Q: What is the target?

A: It is an HMA domain-containing protein from carrot, Daucus carota subsp. sativus, possibly just one domain of it.

Q: And where does the binder sit? These are the sequences.

Target: MLALYFNFVFTVLISSDSAQKIELKVNMKCQKCRTEVLKAVTKVPGVDHVSANVENEVVTIIGDVDPVLVTSKVRKAGKRAEIIGVGPARREN

Starting nanobody: QVQLQESGGGLVQAGGSLRLSCAVSGITVSNVDVYWYRQAPGKQRELVAIILPDGTTLYADSAKGRFTISRDNTKNTVYLQMDNLKPEDTAVYYCNALRGSTIYWGQGTQVTVSS

Structure prediction before any mutation:
């Protein structure tokens, strides 16, 4: 029992910083709309970065966050939002 | 290679001011969103401020009215001016930027505010 604890405790404590990249398609045609989306998404716990591109209407979220929760927050801000991608993100430095 | 390096942290008394710098290489700062985050011991990282390529700034509620984010494109550096500092502002402050699917963080700079 105790020896098993030592091994697993030493090994298991490291699973942090598994950031996701979430891409949303969001109807935002203007810079004010972009700002509204940024405000809504950055309030979600675990968000590390949000990039909103008005030209292709894509919002990219990096963080340890629930994709459904962040999509919901954008919709509550009055935007149409769809998840178009979820995958791993890289962290450097 | 992309690198971000924070500086300007230190020990300051409550009510004082500090200016943090985020010096960036490998990315032009006027082309990316730059974020300031902070993390106190035992707490989650929390957003402080954002500056967008067009110069638009956004602030967390805890920072509004006291902190100012700015950018100097000739030095490729983003600043966080922190005024009227409080002990609860004590944290390691980080900047980050995103390029593609890679988030780049600095190493952080310690800010300690004594009462």
């Amino acid at each position: 029992m105790l020896a098993l604890y030592f091994n697993f405790v030493f090994t298991v404590l490291i699973s942090s910083d598994s950031a996701q990249k979430i891409e949303l398609k969001v109807n935002m045609k203007c810079q004010k709309c972009r700002t509204e989306v940024l405000k809504a998404v950055t309030k979600v716990p675990g968000v590390d970065h949000v990039s909103a591109n008005v030209e292709n209407e894509v919002v990219t979220i990096i963080g340890d966050v629930d994709p459904v929760l962040v999509t919901s927050k954008v919709r509550k801000a009055g935007k149409r939002a769809e998840i178009i991608g979820v995958g791993p993100a890289r962290r450097e430095n | 290679q992309v690198q971000l390096q924070e500086s300007g942290g230190g020990l300051v008394q409550a009510g004082g001011s500090l200016r943090l710098s985020c010096a960036v290489s490998g990315i032009t700062v006027s082309n990316v969103d730059v974020y300031w985050y902070r993390q106190a011991p035992g707490k989650q990282r929390e957003l402080v401020a954002i500056i967008l390529p067009d110069g638009t700034t956004l602030y967390a509620d805890s920072a509004k009215g006291r902190f100012t984010i700015s950018r100097d494109n000739t030095k490729n550096t983003v600043y966080l001016q922190m005024d009227n500092l409080k002990p609860e502002d004590t944290a390691v402050y980080y900047c980050n930027a995103l390029r593609g699917s890679t988030i780049y963080w600095g190493q952080g700079t310690q800010v300690t505010v004594s009462s």

A: It covers a target helix carrying R34, L38, K39 and T42, the neighboring strand around D48 and H49, and a stretch near the C terminus, R90 to E92. Numbering is sequential along each chain and follows no antibody scheme. All structures and outcomes here are computed predictions, with no experimental measurement behind them.

Q: What does the binder mutation L58M do, in CDR2?

A: It scores below the starting design, which remains the running best. Leucine lies against target L38 and K39. The more flexible methionine keeps both and also reaches target T35, so the contacts alone don't explain the drop.

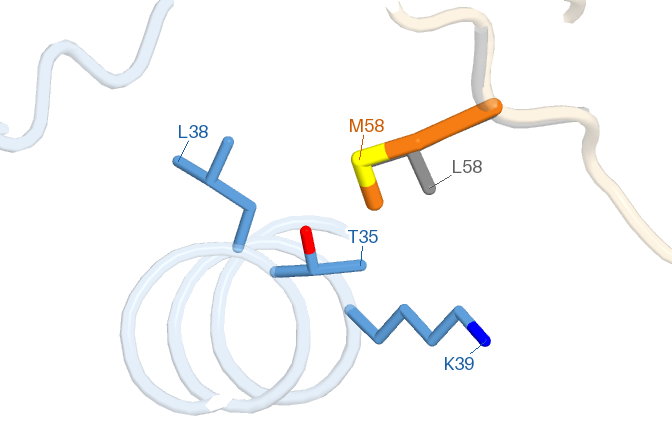
L58M beside target T35, L38 and K39, with the old side chain gray, the new one orange and target residues blue. Throughout, dashed lines are the polar contacts of just the one model drawn; some don't hold up in repeat predictions, and the text doesn't count them.

Q: How about D33S, in CDR1?

A: That scores above the start and becomes the running best. Aspartate only grazes the target from H49 to A52, and serine grazes just H49. Elsewhere, binder T56 gains a hydrogen bond to target R34. The gain may come from removing a charge that has no partner at the interface.

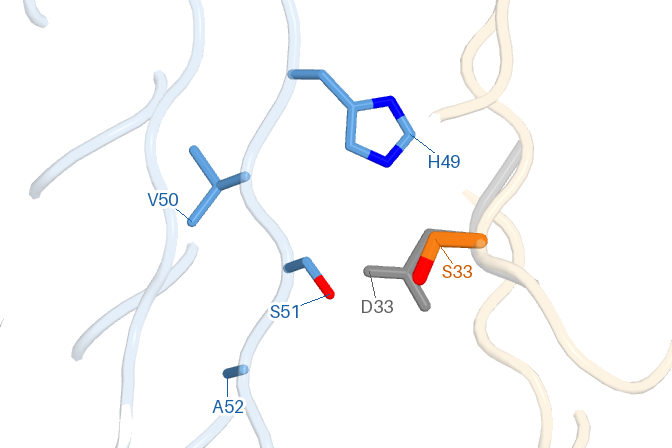
D33S with target H49, V50, S51 and A52.

Q: What happens with L98A, in CDR3?

A: It scores far above the running best and is carried forward. Leucine rests on target H49 and I62, while alanine keeps only H49. Since less contact does better, leucine may be crowding this spot, with a methyl group letting the loop settle.

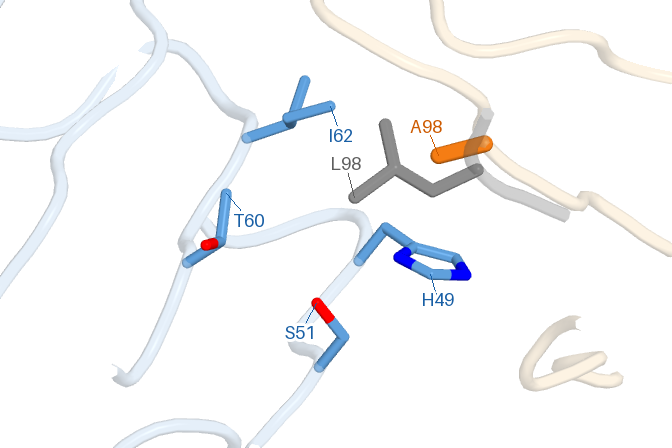
L98A near target H49, S51 and I62.

Q: And L52Y/A97G, in CDR2 and CDR3?

A: The pair scores far below the running best. Binder L52 packs against target R34 and L38, whereas tyrosine lies on L38 and K39 and hydrogen-bonds to T42. Binder I50 gains contact with target T42, but T56 loses its bond to target R34 and L58 leaves target L38. Position 97 only brushes target H49 either way, though glycine could loosen the loop. Neither mutation can be blamed separately.

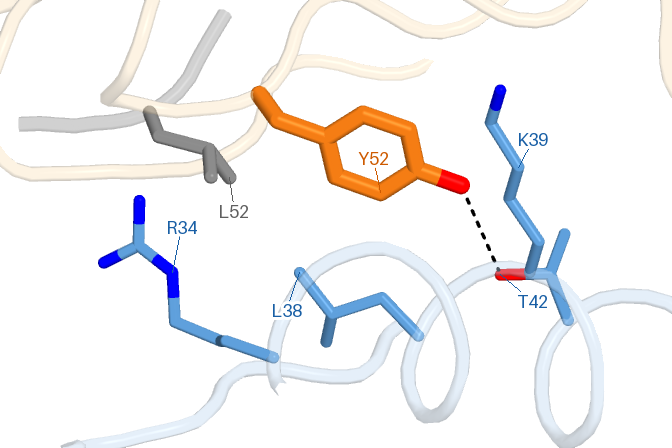
L52Y among target R34, L38, K39 and T42.

Q: What comes of T56S/S101Y?

A: This round also scores far below the running best. Serine at 56 preserves the hydrogen bond to target R34. Tyrosine at 101, in CDR3, keeps the backbone bond to target R90 and adds packing on K21. Binder G100 also bonds to target K21, and L58 touches target K39. These added contacts offer no clear reason for the fall.

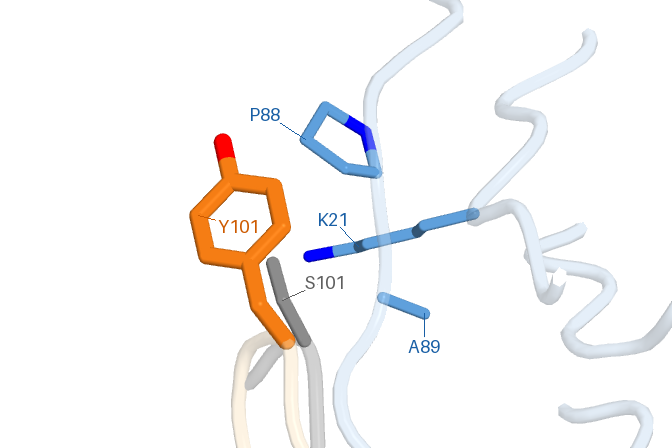
S101Y from the paired mutation, with target K21, P88 and A89.

Q: What about S101T?

A: It scores far below the running best. Threonine retains serine's backbone bond to target R90 and presses against K21, while binder K64 comes near the like charge of target K39. Even one extra methyl may be awkward where the two backbones pair.

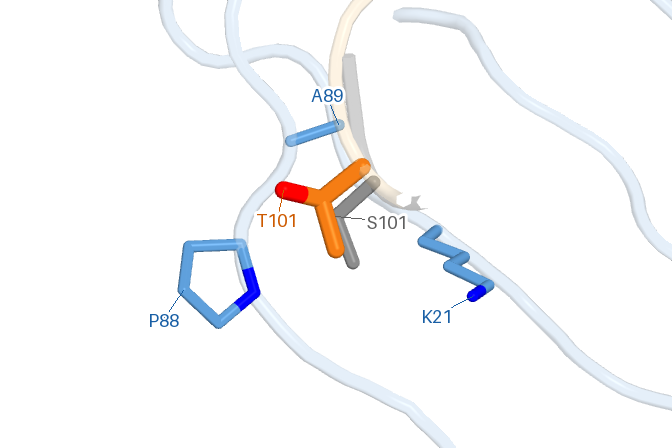
S101T beside target K21, P88 and A89.

Q: And S101Y alone?

A: Alone, it scores far below the running best, so it suffices for a large drop without T56S. Again the backbone bond to target R90 survives and the side chain meets K21. Both larger replacements do this, suggesting that the position suits a small residue.

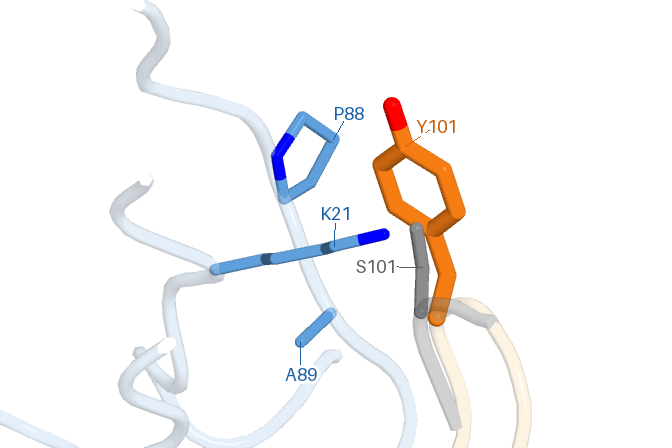
S101Y with target K21, P88 and A89.

Q: How does L58Y fare?

A: It scores far below the running best. Leucine here sits on target L38, while tyrosine touches K39 instead. Giving up that hydrophobic contact is a plausible cost in this setting.

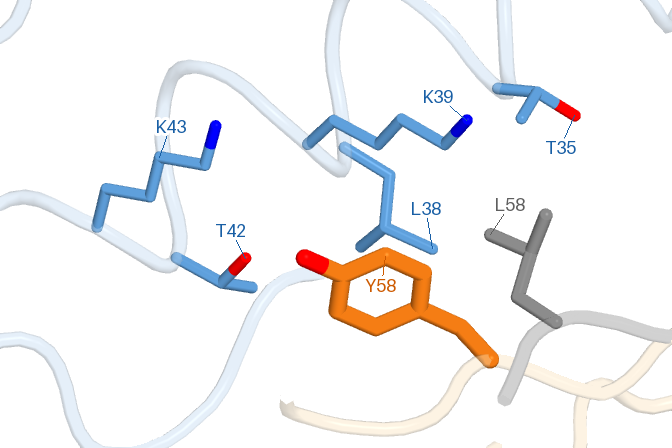
L58Y near target L38, K39 and T42.

Q: What does N96F do, at the base of CDR3?

A: The variant scores far below the running best. Asparagine hydrogen-bonds to the backbone of target D48, and with phenylalanine no reliable binding arrangement emerges. The ring cannot supply that bond and is probably too large for the space.

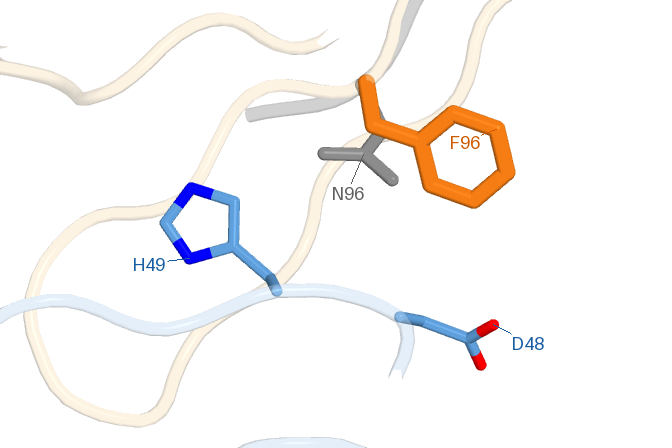
N96F laid onto the earlier design's pose, with target D48 and H49.

Q: And D54Y, in CDR2?

A: It too scores far below the running best. Aspartate forms a salt bridge with target R34, while tyrosine merely skims target Q31. Binder T56 also loses its bond to R34, although L58 gains contact with target K39. Leaving the arginine without either partner is the likely cost.

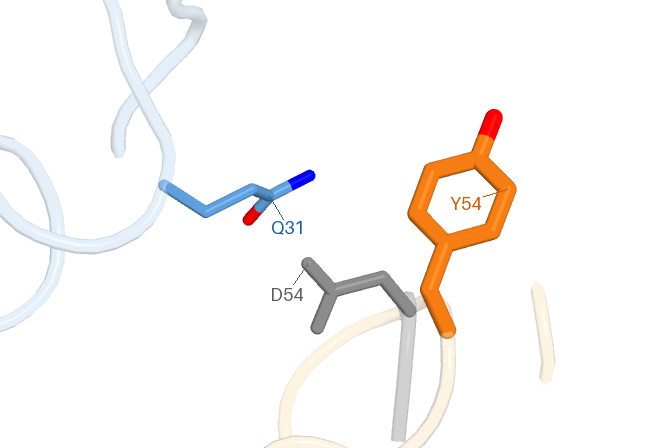
D54Y near target Q31, with the old binder laid onto the new pose.

Q: What about L52D/I103L?

A: Together they score far below the running best. Aspartate at 52 makes a salt bridge with target R34 but gives up leucine's packing on L38, and binder T56 loses its bond to R34. In CDR3, leucine at 103 keeps isoleucine's backbone bonds to target R90 and E92 and its packing on D48, H49 and I62, but misses R91. Either mutation could be responsible.

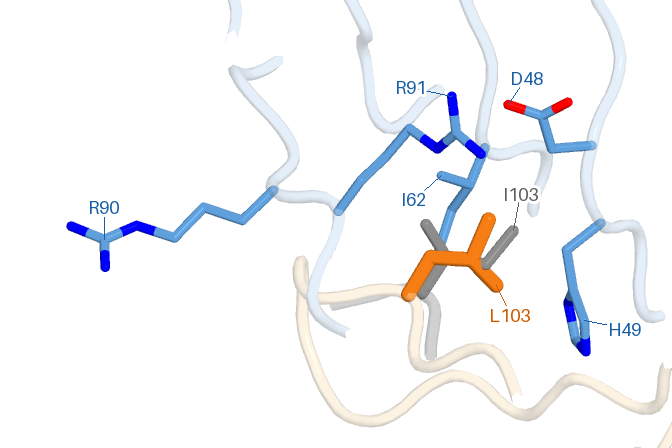
I103L with target D48, H49, I62, R90 and R91.

Q: How does I50D/L58I turn out?

A: This CDR2 pair scores far below the running best. Beforehand, binder I50 lightly touches target T42 and L58 rests on target L38. Afterwards the binder cannot be placed with confidence. A charge beside this largely nonpolar patch could be costly, but so could the different branching at 58.

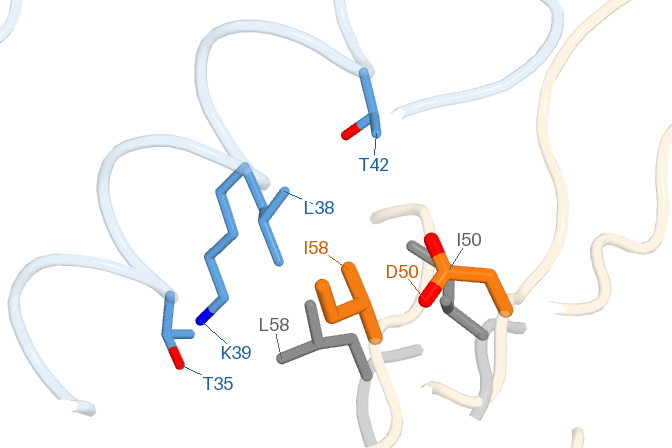
L58I and I50D with target T35, L38, K39 and T42.

Q: And Y35L/L58Y, in CDR1 and CDR2?

A: The combination scores above the running best and replaces it. Binder Y35 packs on target T42, H49 and V50 and bonds to the V50 backbone, whereas leucine touches only H49. Binder S33 now hydrogen-bonds to that backbone and to target S51, which it also packs against. Tyrosine at 58 covers both target L38 and K39, while binder L52 leaves target R34.

Since L58Y alone does badly, its effect seems to depend on context, perhaps on room freed at 35. Y35L is not tried alone, so its own share is unknown.

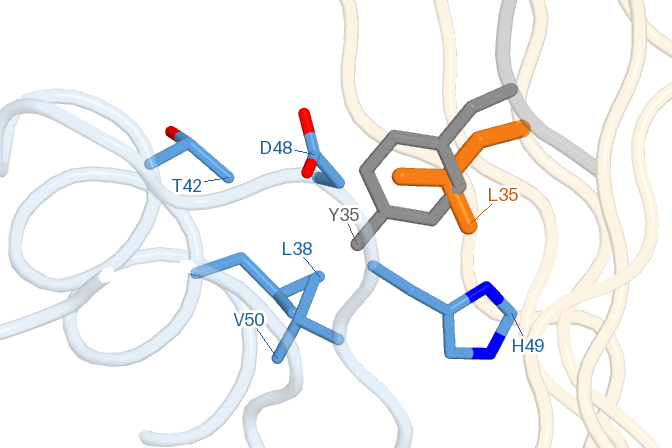
Y35L with target L38, T42, H49 and V50.

Q: What does Y104W do, in CDR3?

A: It scores level with the running best and is not kept. Both side chains lie against target E92, so either aromatic ring appears to serve.

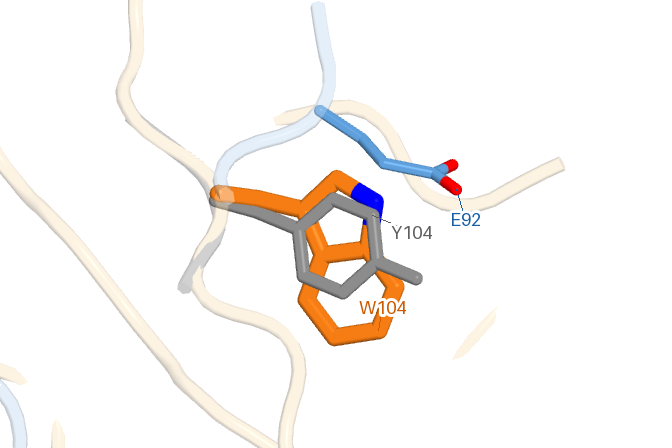
Y104W beside target E92.

Q: How about L52G?

A: The result is about even with the running best, which stays. Leucine touches target L38 and A52, while glycine makes no lasting contact, and binder S33 loses its bond to the target V50 backbone. Those contacts seem dispensable in this design.

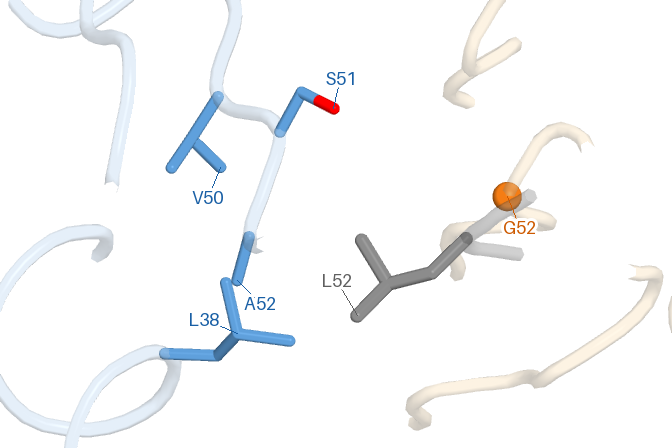
L52G near target L38, V50, S51 and A52.

Q: And P53I, also in CDR2?

A: It roughly ties the running best and is set aside. Proline just brushes target S51 and A52, and isoleucine has no consistent contact. Binder S33 loses its bonds to target V50 and S51 without evident cost, which argues against their being essential.

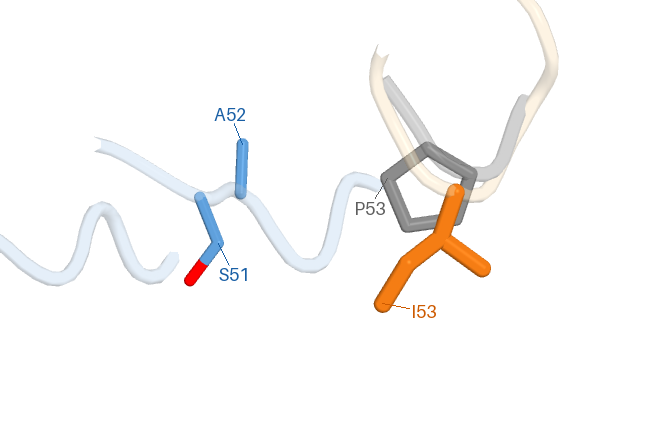
P53I with target S51 and A52.

Q: What happens with Y104N?

A: That scores far below the running best. Tyrosine's packing on target E92 disappears, asparagine finds no stable partner, and the binder shifts on the target. Given that tryptophan is tolerated, a broad ring here probably helps hold CDR3 in place.

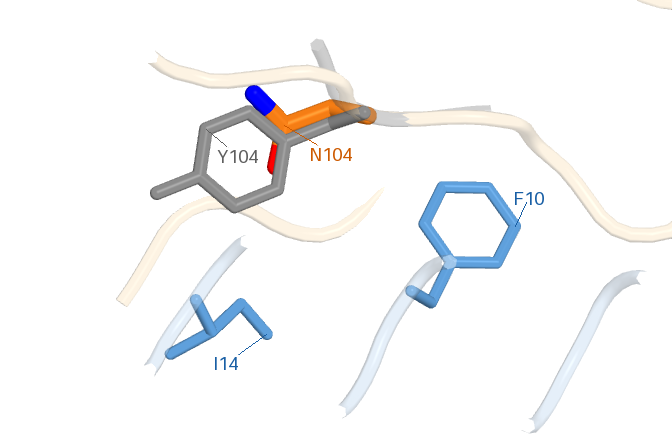
Y104N with target F10 and I14, the old binder laid onto the new pose.

Q: How does G100V fare, in CDR3?

A: It scores about the same as the running best and is not adopted. The hydrogen bond to target K21 comes from the binder's backbone, so valine can make it as glycine does. Binder L52 gains contact with target S51, to no clear benefit.

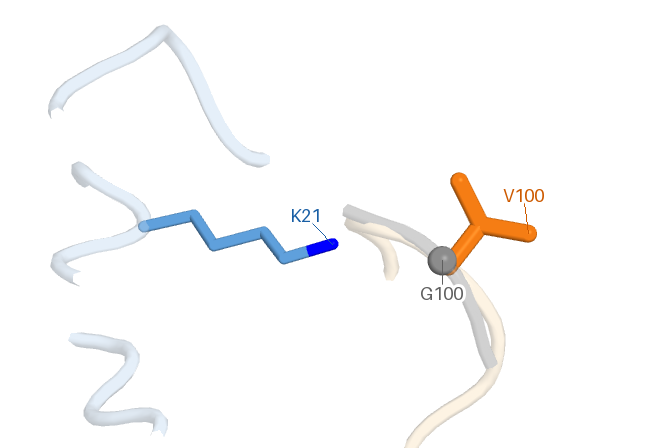
G100V beside target K21.

Q: And L35R?

A: It scores far below the running best. Leucine rests on target H49, but arginine yields no dependable model of the complex. A long, charged side chain probably fits poorly where both tyrosine and leucine can pack.

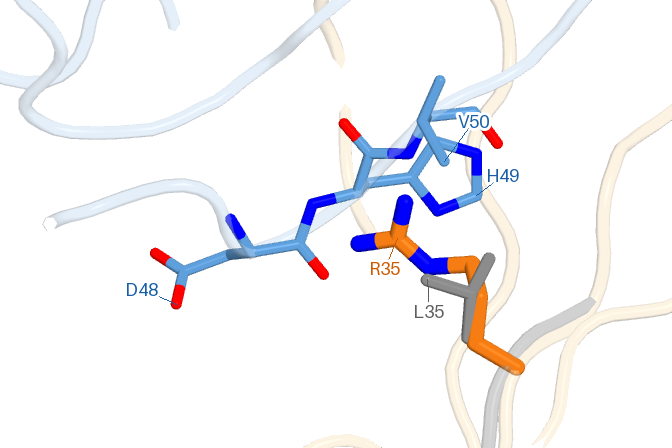
L35R laid onto the earlier design's pose, with target D48, H49 and V50.

Q: Which design is best overall?

A: The one carrying D33S/Y35L/L58Y/L98A, which scores far above the start and has a confidently predicted interface.

Its sequence: QVQLQESGGGLVQAGGSLRLSCAVSGITVSNVSVLWYRQAPGKQRELVAIILPDGTTYYADSAKGRFTISRDNTKNTVYLQMDNLKPEDTAVYYCNAARGSTIYWGQGTQVTVSS

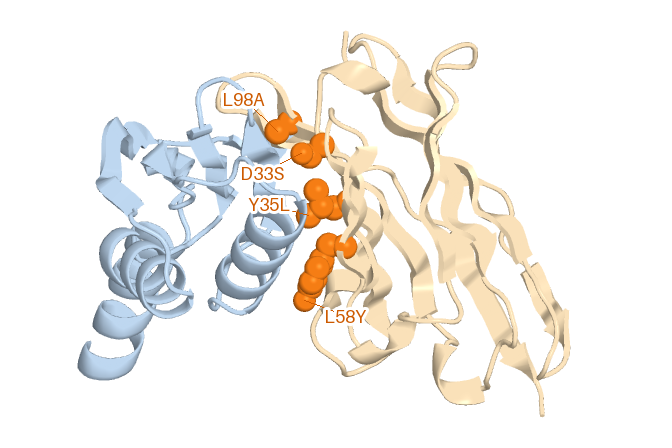
The final complex, with the target pale blue, the binder pale orange and side chains that differ from the start as orange spheres.

Q: What does this target want from a binder?

A: The predictions favor a CDR3 that pairs backbone to backbone with target R90 and E92, through binder S101, I103 and the adjoining W105, with an aromatic ring at 104. Target D48 is held by binder N96's amide and by framework Y37 and R45, though the framework residues are untested. On the helix, target R34 is best met by an acidic residue at binder 54, supported by a hydroxyl at 56.

Facing the target's H49 strand, the models prefer small side chains at binder 33 and 98. Tyrosine at 58, over target L38 and K39, is favored only alongside leucine at 35. Binder positions 52, 53 and 100 each tolerate a replacement without gain. The predictions argue against enlarging 96 or 101, putting arginine at 35, or removing the charge at 54 or the ring at 104.